The target is an Imm1 family immunity protein from Micromonosporaceae.

Target sequence: MTTYELLNYIARPDRLTDPQQALDVFDFVAREIMWHGLSGQSVMIGPEGGAKDLRVDIDVDAGRAALTWLADETIAVELAPGDPLQVVWNGDAPLQTIPASMARVGVLTARQVVADYVATGERPRLVEWVTAPAEAAALPRGMFYRGGA

Starting minibinder sequence: SSEIEEILRRARKALPEDFYEKLEESLAFVKAYVAWADENLGSEEEREAAREKAQKRIDEFREFVAARE

Here is the predicted structure of the unmutated complex.
């Protein structure tokens, strides 16, 4: 039995033991308000203690997310590009801008992709995946800071 | 506020302990955001936008709890 985890912007793990737990954790984490009212967040999902497969950059107030499958550098698409997202990706770093060309799904689709990933362990087929745009190369690949205490 | 206290009272009955603790922490951040905005944002328009964003989150968390009752 593979156990998955979600690492939030400070790499605090939440276990995703089944698809329903994944939905519940996603619903909480996506709606966290961080310091000074920041609501955009970057999280990493994958096997507990292992390499992560899925990056989620999400802002529920914008109604948008960027989903990146890390192994093949593809992104999920369903919507035309809108506005870029501003996300917290680290406890101490400045906000990261997620290009509009990457933020191509709505929140409900992101939610379902996470649940499907946890259910199968594979890149979800419920959305189209395309090669990530060139701008993706500038984004950080993982969480670099773990908060103290 | 009494609204947050009521959400937490319902959540203690409806949610597993781990999720109750996450909800408690999330609502504490919402309160901290409003307090920060009241002290740091200069215009009433900015402060009202912060309260509106906070209320939207409170409503979303209320709905989360209600769906699991």
């Amino acid at each position: 039995m593979t156990t998955y985890e979600l690492l939030n912007y400070i790499a605090r793990p939440d276990r995703l033991t089944d698809p329903q737990q994944a939905l519940d954790v996603f619903d909480f984490v996506a709606r966290e308000i961080m310091w000074h009212g920041l609501s955009g967040q970057s999280v990493m999902i994958g096997p507990e203690g292992g390499a992560k497969d899925l990056r989620v950059d999400i802002d529920v107030d914008a109604g948008r997310a960027a989903l990146t499958w890390l192994a093949d550098e593809t992104i999920a698409v369903e919507l035309a590009p809108g506005d870029p997202l501003q996300v917290v990706w680290n406890g101490d770093a400045p906000l990261q801008t997620i290009p509009a060309s990457m933020a191509r799904v709505g929140v409900l689709t992101a939610r379902q992709v996470v649940a499907d990933y946890v259910a199968t362990g594979e890149r979800p087929r419920l959305v189209e995946w395309v090669t990530a745009p060139a701008e993706a190369a500038a984004l950080p690949r993982g969480m670099f800071y773990r908060g103290g205490a | 506020s009494s609204e947050i206290e009521e959400i937490l009272r319902r959540a203690r009955k409806a949610l597993p302990e781990d999720f109750y603790e996450k909800l408690e922490e999330s609502l504490a951040f919402v309160k901290a955001y409003v307090a920060w905005a009241d002290e740091n944002l200069g215009s009433e328009e900015e402060r009202e936008a912060a309260r509106e964003k906070a209320q939207k989150r409170i409503d979303e968390f209320r709905e989360f709890v209600a769906a699991r009752e």

All structures and binding effects described here are computed, and none has been measured.

## Candidate 1: F19L

The F19L variant shows reduced predicted binding to the target. On the binder's second helix, F19 lies against target D24, V25 and F28. Leucine still reaches D24 and F28 but loses V25, suggesting that the smaller side chain covers too little of this helical surface. Extra packing between binder K22 and target D14 does not make up the difference, and F19 stays.

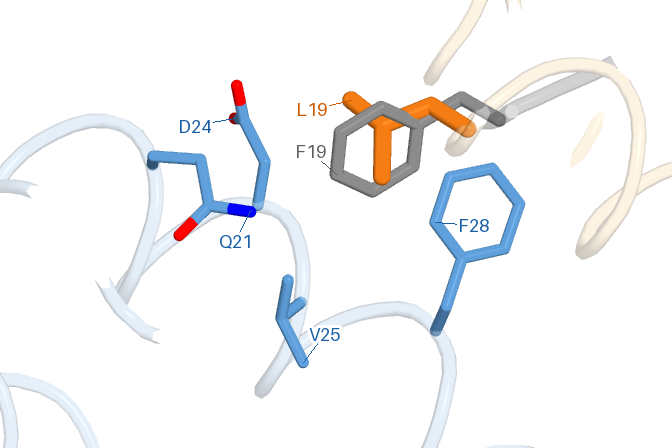
Binder F19L beside target Q21, D24, V25 and F28, with the old side chain in gray, the new one in orange and target residues in blue. Dashes in these pictures mark polar contacts in a single prediction; the text counts only contacts that most of the models share.

## Candidate 2: S26L

The S26L substitution is predicted to enhance affinity for the target. The small, polar serine on helix 2 only grazes target F28 and E32, whereas leucine rests against both. The gain probably comes from burying more of the F28 ring and the aliphatic part of E32. This candidate becomes the parent sequence.

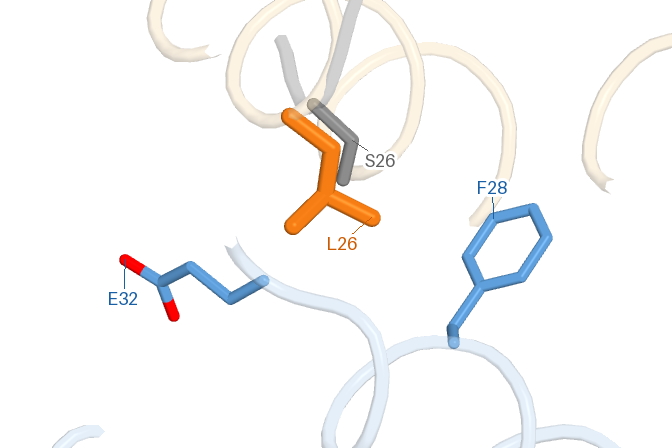
Binder S26L with target F28 and E32.

## Candidate 3: E25P and K53A

With E25P and K53A, the binder is expected to grip the target far worse. In the parent sequence, E25 pairs with target R12, while K53 on helix 3 touches target I33, hydrogen-bonds to the G37 backbone and forms a salt bridge with D61. The variant cannot be placed reliably on the target, so its contacts are unknown. Alanine lacks lysine's reach and charge, and proline may distort helix 2, but these effects cannot be separated. Neither substitution is kept.

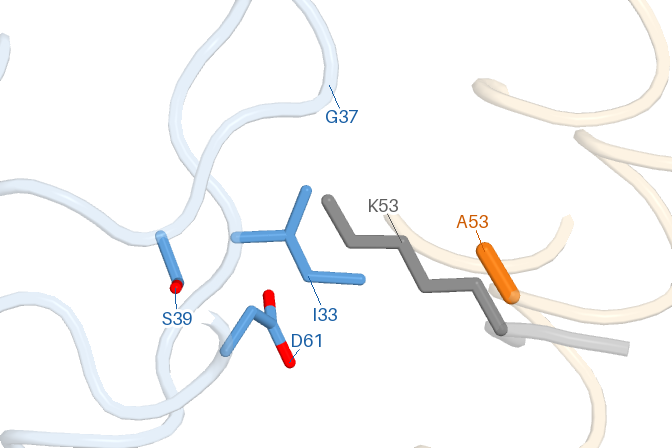
Binder K53A with target I33, G37, S39 and D61.

## Candidate 4: F19T and E25K

Following F19T and E25K, modelled binding is greatly reduced. Binder F19 spans target Q21, D24, V25 and F28 in the parent sequence, and threonine retains only F28. The charge reversal at binder position 25 removes the salt bridge to target R12, and binder Y33 also comes away from target H36. Lost packing and lost charge pairing could both contribute. The parent sequence is unchanged.

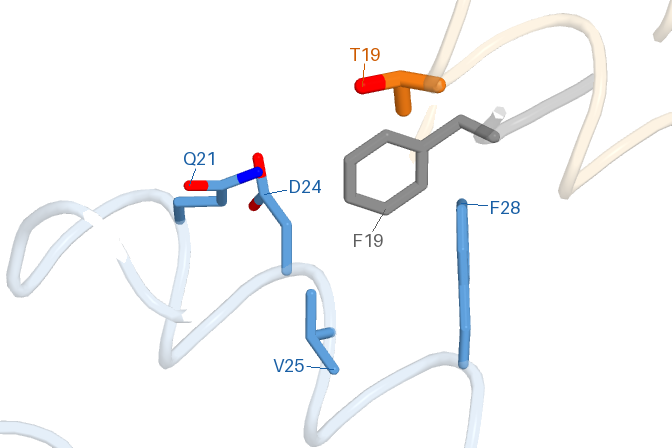
Binder F19T with target Q21, D24, V25 and F28.

## Candidate 5: R57Y

The R57Y variant shows sharply reduced binding in the prediction. From helix 3, binder R57 lies along target R31 and I33, donates a hydrogen bond to the R31 backbone and pairs with target D61. No dependable bound arrangement emerges with tyrosine. A rigid, neutral ring presumably cannot replace a flexible chain ending in a charged hydrogen-bond donor, and R57 is retained.

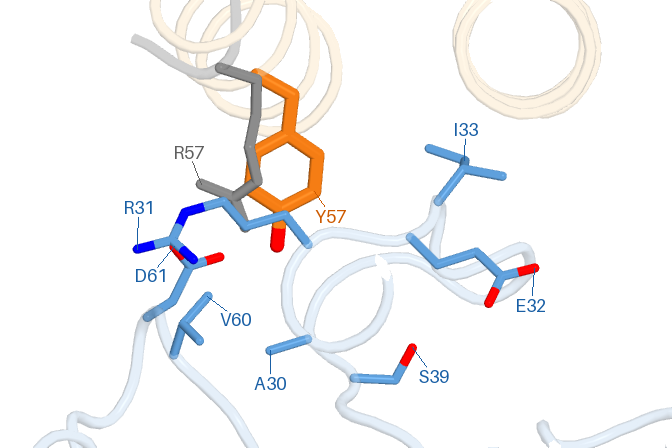
Binder R57Y amid target residues including R31, I33 and D61.

## Candidate 6: L26P and F29R

Together, the L26P and F29R substitutions strongly reduce predicted affinity. Proline gives up leucine's packing against target F28 and E32, merely brushing F28, and may disturb helix 2. Binder F19 also loses target Q21. At binder position 29, arginine replaces a marginal contact with packing and a salt bridge to target E32, but brings its charge near target R12. Either substitution could be responsible, and both are dropped.

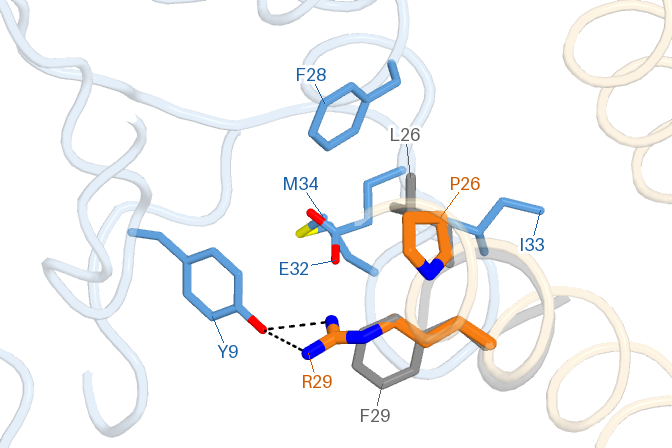
Binder F29R and L26P with target Y9, F28, E32, I33 and M34.

## Candidate 7: F19R

With F19R, the modelled binder grips the target worse. Arginine stays against target Q21 and D24 and adds a salt bridge to D24, but leaves V25 and F28. Elsewhere, binder L15 reaches target F28 and binder D18 hydrogen-bonds to target Q21, while binder K22 sits near the like-charged target R12 and binder F64 loses target D24. The new polar contacts appear to be a poor exchange for aromatic packing, and F19 remains.

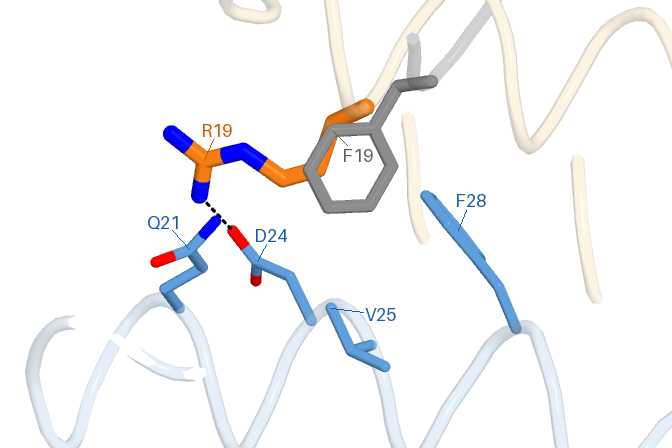
Binder F19R with target Q21, D24, V25 and F28.

## Candidate 8: K53G and E60L

Following K53G and E60L, computed binding is much weaker. Glycine keeps none of the lysine's contacts with target I33, G37 and D61, and may loosen helix 3. Leucine still touches target R31 but cannot form glutamate's salt bridge. Binder R68 gains a pairing with target D27, yet binder F19 loses target Q21, binder E25 loses its bridge to target R12, and binder R57 no longer packs against target R31. These scattered changes suggest a shifted interface, and neither substitution goes forward.

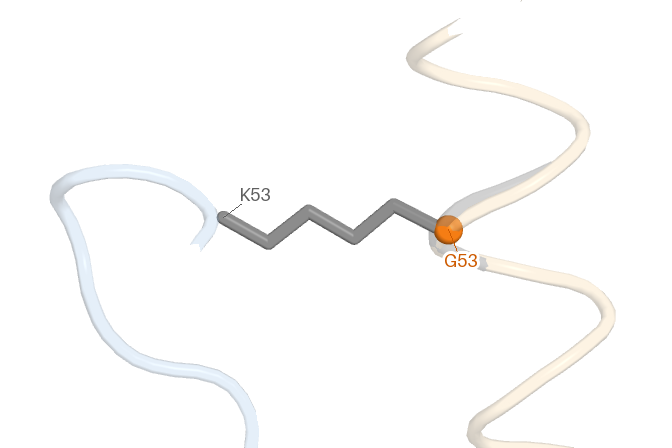
Binder K53G, with the old binder laid onto the new pose and no target residue close enough to be drawn.

## Candidate 9: W36L

The W36L variant shows a large drop in predicted binding. Binder W36, on helix 2, rests against H36 in a target loop, and the leucine variant yields no trustworthy model of the complex. The broad indole ring may offer histidine a surface that leucine cannot, although this contact alone hardly explains the size of the loss. W36 is kept.

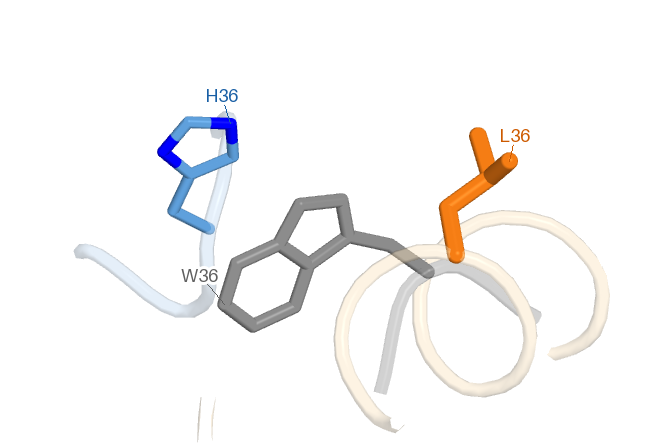
Binder W36L beside target H36, with the variant laid onto the earlier design's pose.

## Candidate 10: R57W

The R57W substitution is predicted to reduce affinity severely. As with tyrosine, the bound position is too uncertain to assign contacts. Tryptophan offers bulk and a hydrogen-bond donor, but no charge for target D61. Both aromatic results suggest that this site depends on arginine's shape and charge, including its reach to the backbone of target R31. The parent sequence stands.

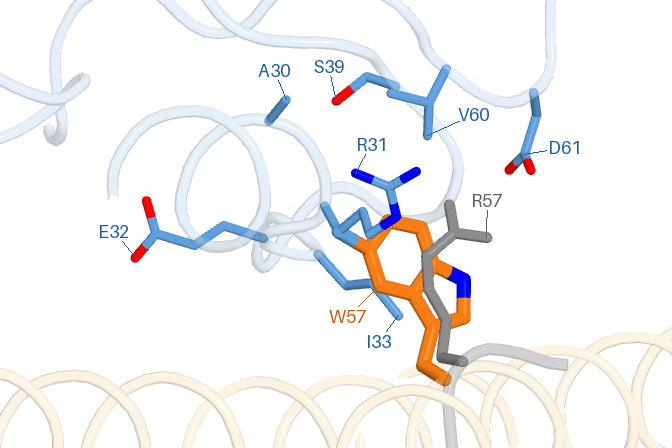
Binder R57W amid target residues including R31, I33 and D61.

## Candidate 11: K22R

With K22R, the binder is expected to grip the target about the same. K22 on helix 2 pairs with target D14 and leans on F28. Arginine preserves these contacts, packs against target R12 and D14, and adds a salt bridge to target E32. Its charge also lies close to that of R12, which may cancel the gains. The parent sequence keeps lysine.

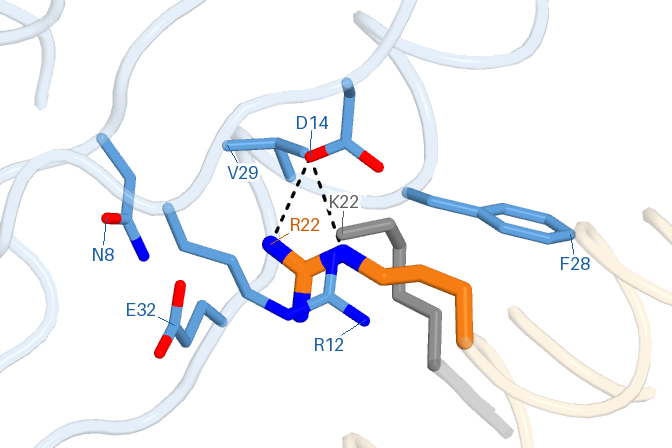
Binder K22R with target N8, R12, D14, F28, V29 and E32.

## Candidate 12: E25Q

Following E25Q, predicted binding is essentially unaltered. Neutral glutamine loses the salt bridge to target R12 and only skims that residue. The pairing therefore seems to contribute little, as is common for salt bridges exposed to water, and its loss alone is unlikely to explain candidates 3 and 4. Binder E25 stays.

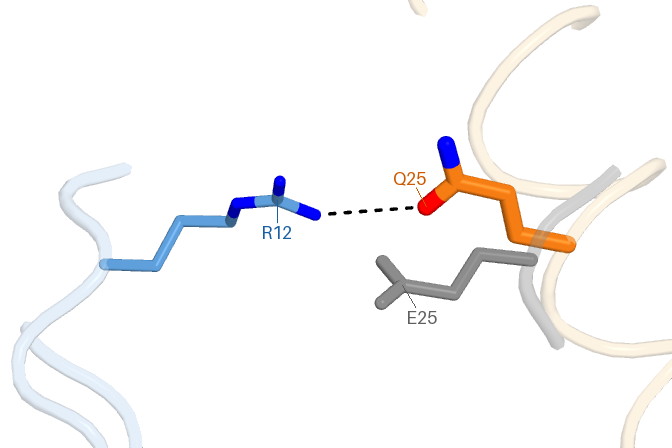
Binder E25Q with target R12.

## Candidate 13: F61Q

The F61Q variant shows greatly reduced modelled binding. On helix 3, F61 sits against target F28 and R31, whereas glutamine reaches only F28. Packing is also lost between binder L26 and target E32, and between binder E60 and target R31. The nonpolar ring probably supports the surrounding interface in a way that a polar amide cannot. F61 is retained.

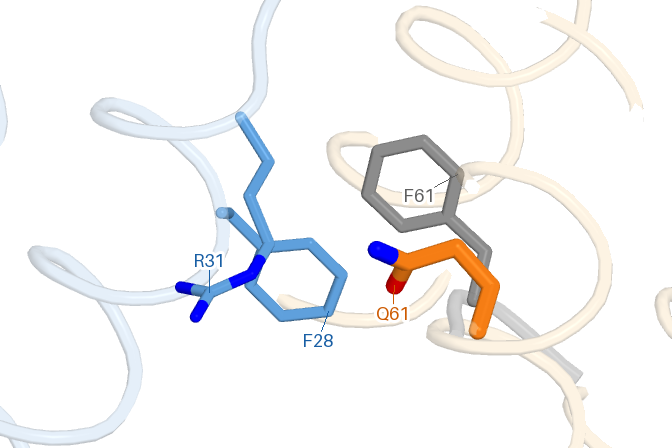
Binder F61Q with target F28 and R31.

## Candidate 14: R68M

The R68M substitution reduces computed affinity for the target. Near the end of helix 3, R68 forms a salt bridge with target D24, which methionine can only touch. Binder F64 trades target D24 for R31, and binder K22 picks up target V29. Losing a positive partner for the aspartate is the likely cost, and the substitution is set aside.

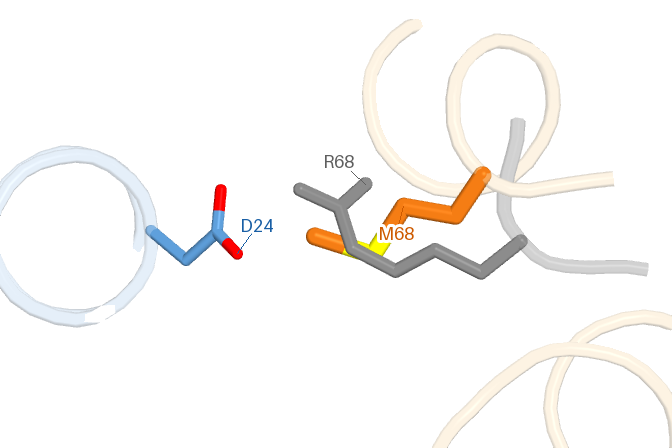
Binder R68M with target D24.

## Candidate 15: R68H

With R68H, the binder is predicted to grip the target worse. Histidine replaces the salt bridge to target D24 with a hydrogen bond. Because histidine is mostly uncharged at neutral pH, this result and the methionine result both point to a preference for positive charge here. The parent sequence is unchanged.

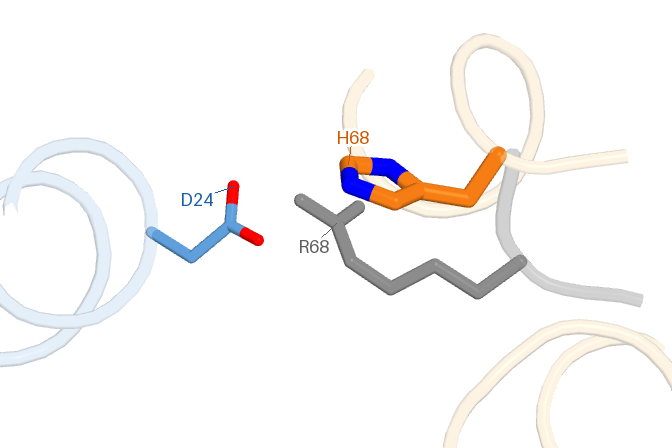
Binder R68H with target D24.

## Candidate 16: D38E and R68K

Following D38E and R68K, modelled binding is enhanced. Lysine preserves the salt bridge to target D24, while binder position 38 on helix 2 makes no lasting target contact with either side chain. The contacts do not explain the gain. Glutamate generally suits a helix better than aspartate, but neither substitution is tested alone, so neither can take the credit. Both enter the parent sequence.

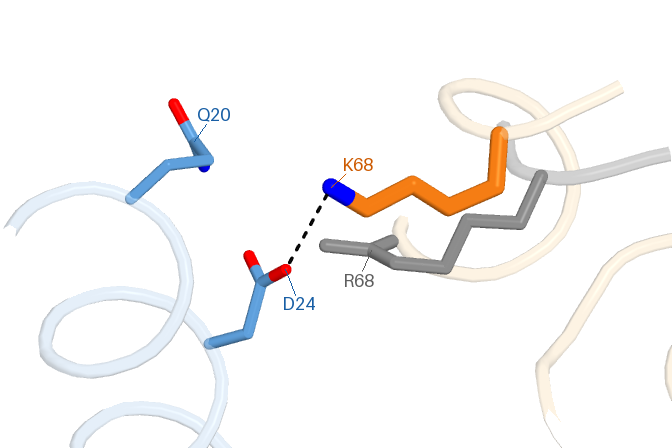
Binder R68K with target Q20 and D24.

## Candidate 17: F29K

The F29K variant shows improved predicted binding. F29 on helix 2 rests against target E32. Lysine keeps that packing and adds a salt bridge, plausibly a better match for an acidic neighbour, and binder K53 also gains packing against target D61. Arginine makes a similar bridge in candidate 6, so the loss there may reflect the accompanying proline or arginine's closeness to target R12. F29K joins the parent sequence.

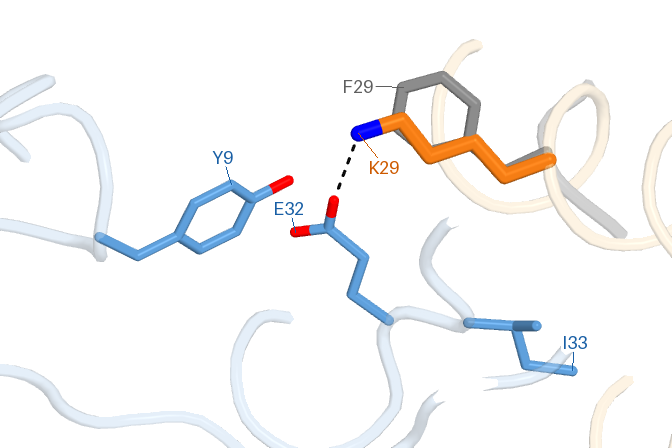
Binder F29K with target Y9, E32 and I33.

## Candidate 18: K53M

The K53M substitution reduces expected affinity for the target. Methionine lies against target I33 and G37, but loses lysine's hydrogen bond to the G37 backbone and its salt bridge to D61. Binder K56 now pairs with target D61 and binder V30 touches target I33, without restoring the predicted binding. Since methionine is similar in size, lysine's charged tip seems to be what is missing. K53 stays.

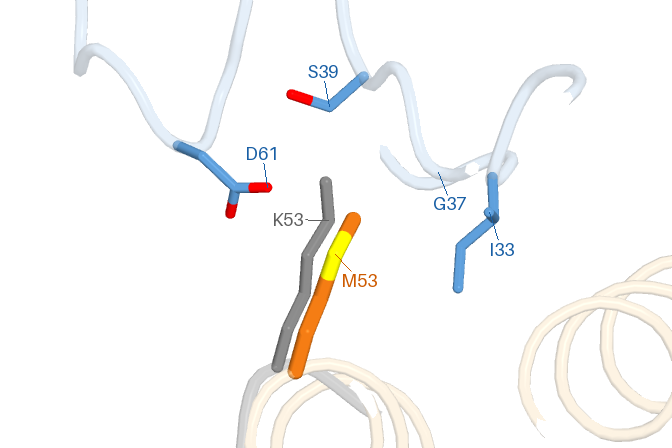
Binder K53M with target I33, G37, S39 and D61.

## What the predictions favor

The best design is candidate 17, which carries S26L, F29K, D38E and R68K. It is predicted to bind far better than the starting sequence, and its interface is modelled with confidence.

Final sequence: SSEIEEILRRARKALPEDFYEKLEELLAKVKAYVAWAEENLGSEEEREAAREKAQKRIDEFREFVAAKE

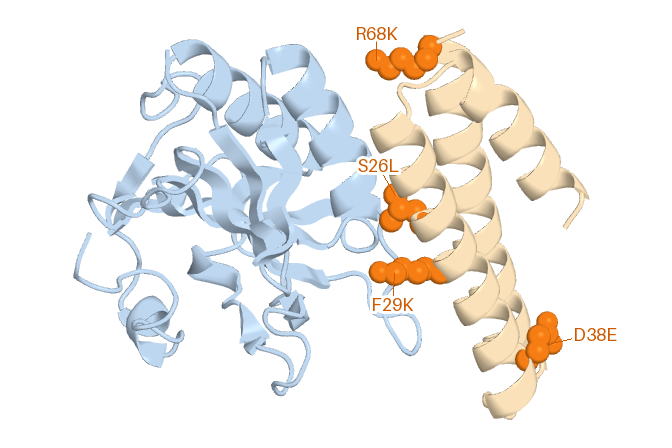
The whole final complex, with the target in pale blue, the binder in pale orange and side chains that differ from the start as orange spheres.

The predictions favor a nonpolar cluster around target F28, built from binder F19, L23, L26, F61 and F64. Phenylalanine is preferred to the alternatives tried at 19 and 61, and leucine to serine at 26, while L23 and F64 are untested. Binder Y33 and W36 cover the target loop at H36, where leucine is a poor replacement for the tryptophan.

Around this packing, the predictions favor long, positive side chains facing the target's acids. Binder K53 and R57 pair with target D61 and hydrogen-bond to the target backbone, binder K29 meets target E32, and binder K68 meets target D24. Binder position 22 accepts lysine or arginine opposite target D14, and position 25 tolerates glutamine in place of glutamate.

The predictions argue against smaller or polar replacements for the binder's aromatics at 19, 36 and 61, aromatic rings at 57, and loss of charge at 53 or 68. Proline and glycine within the contacting helices also look unfavorable, though they are tested only alongside other substitutions.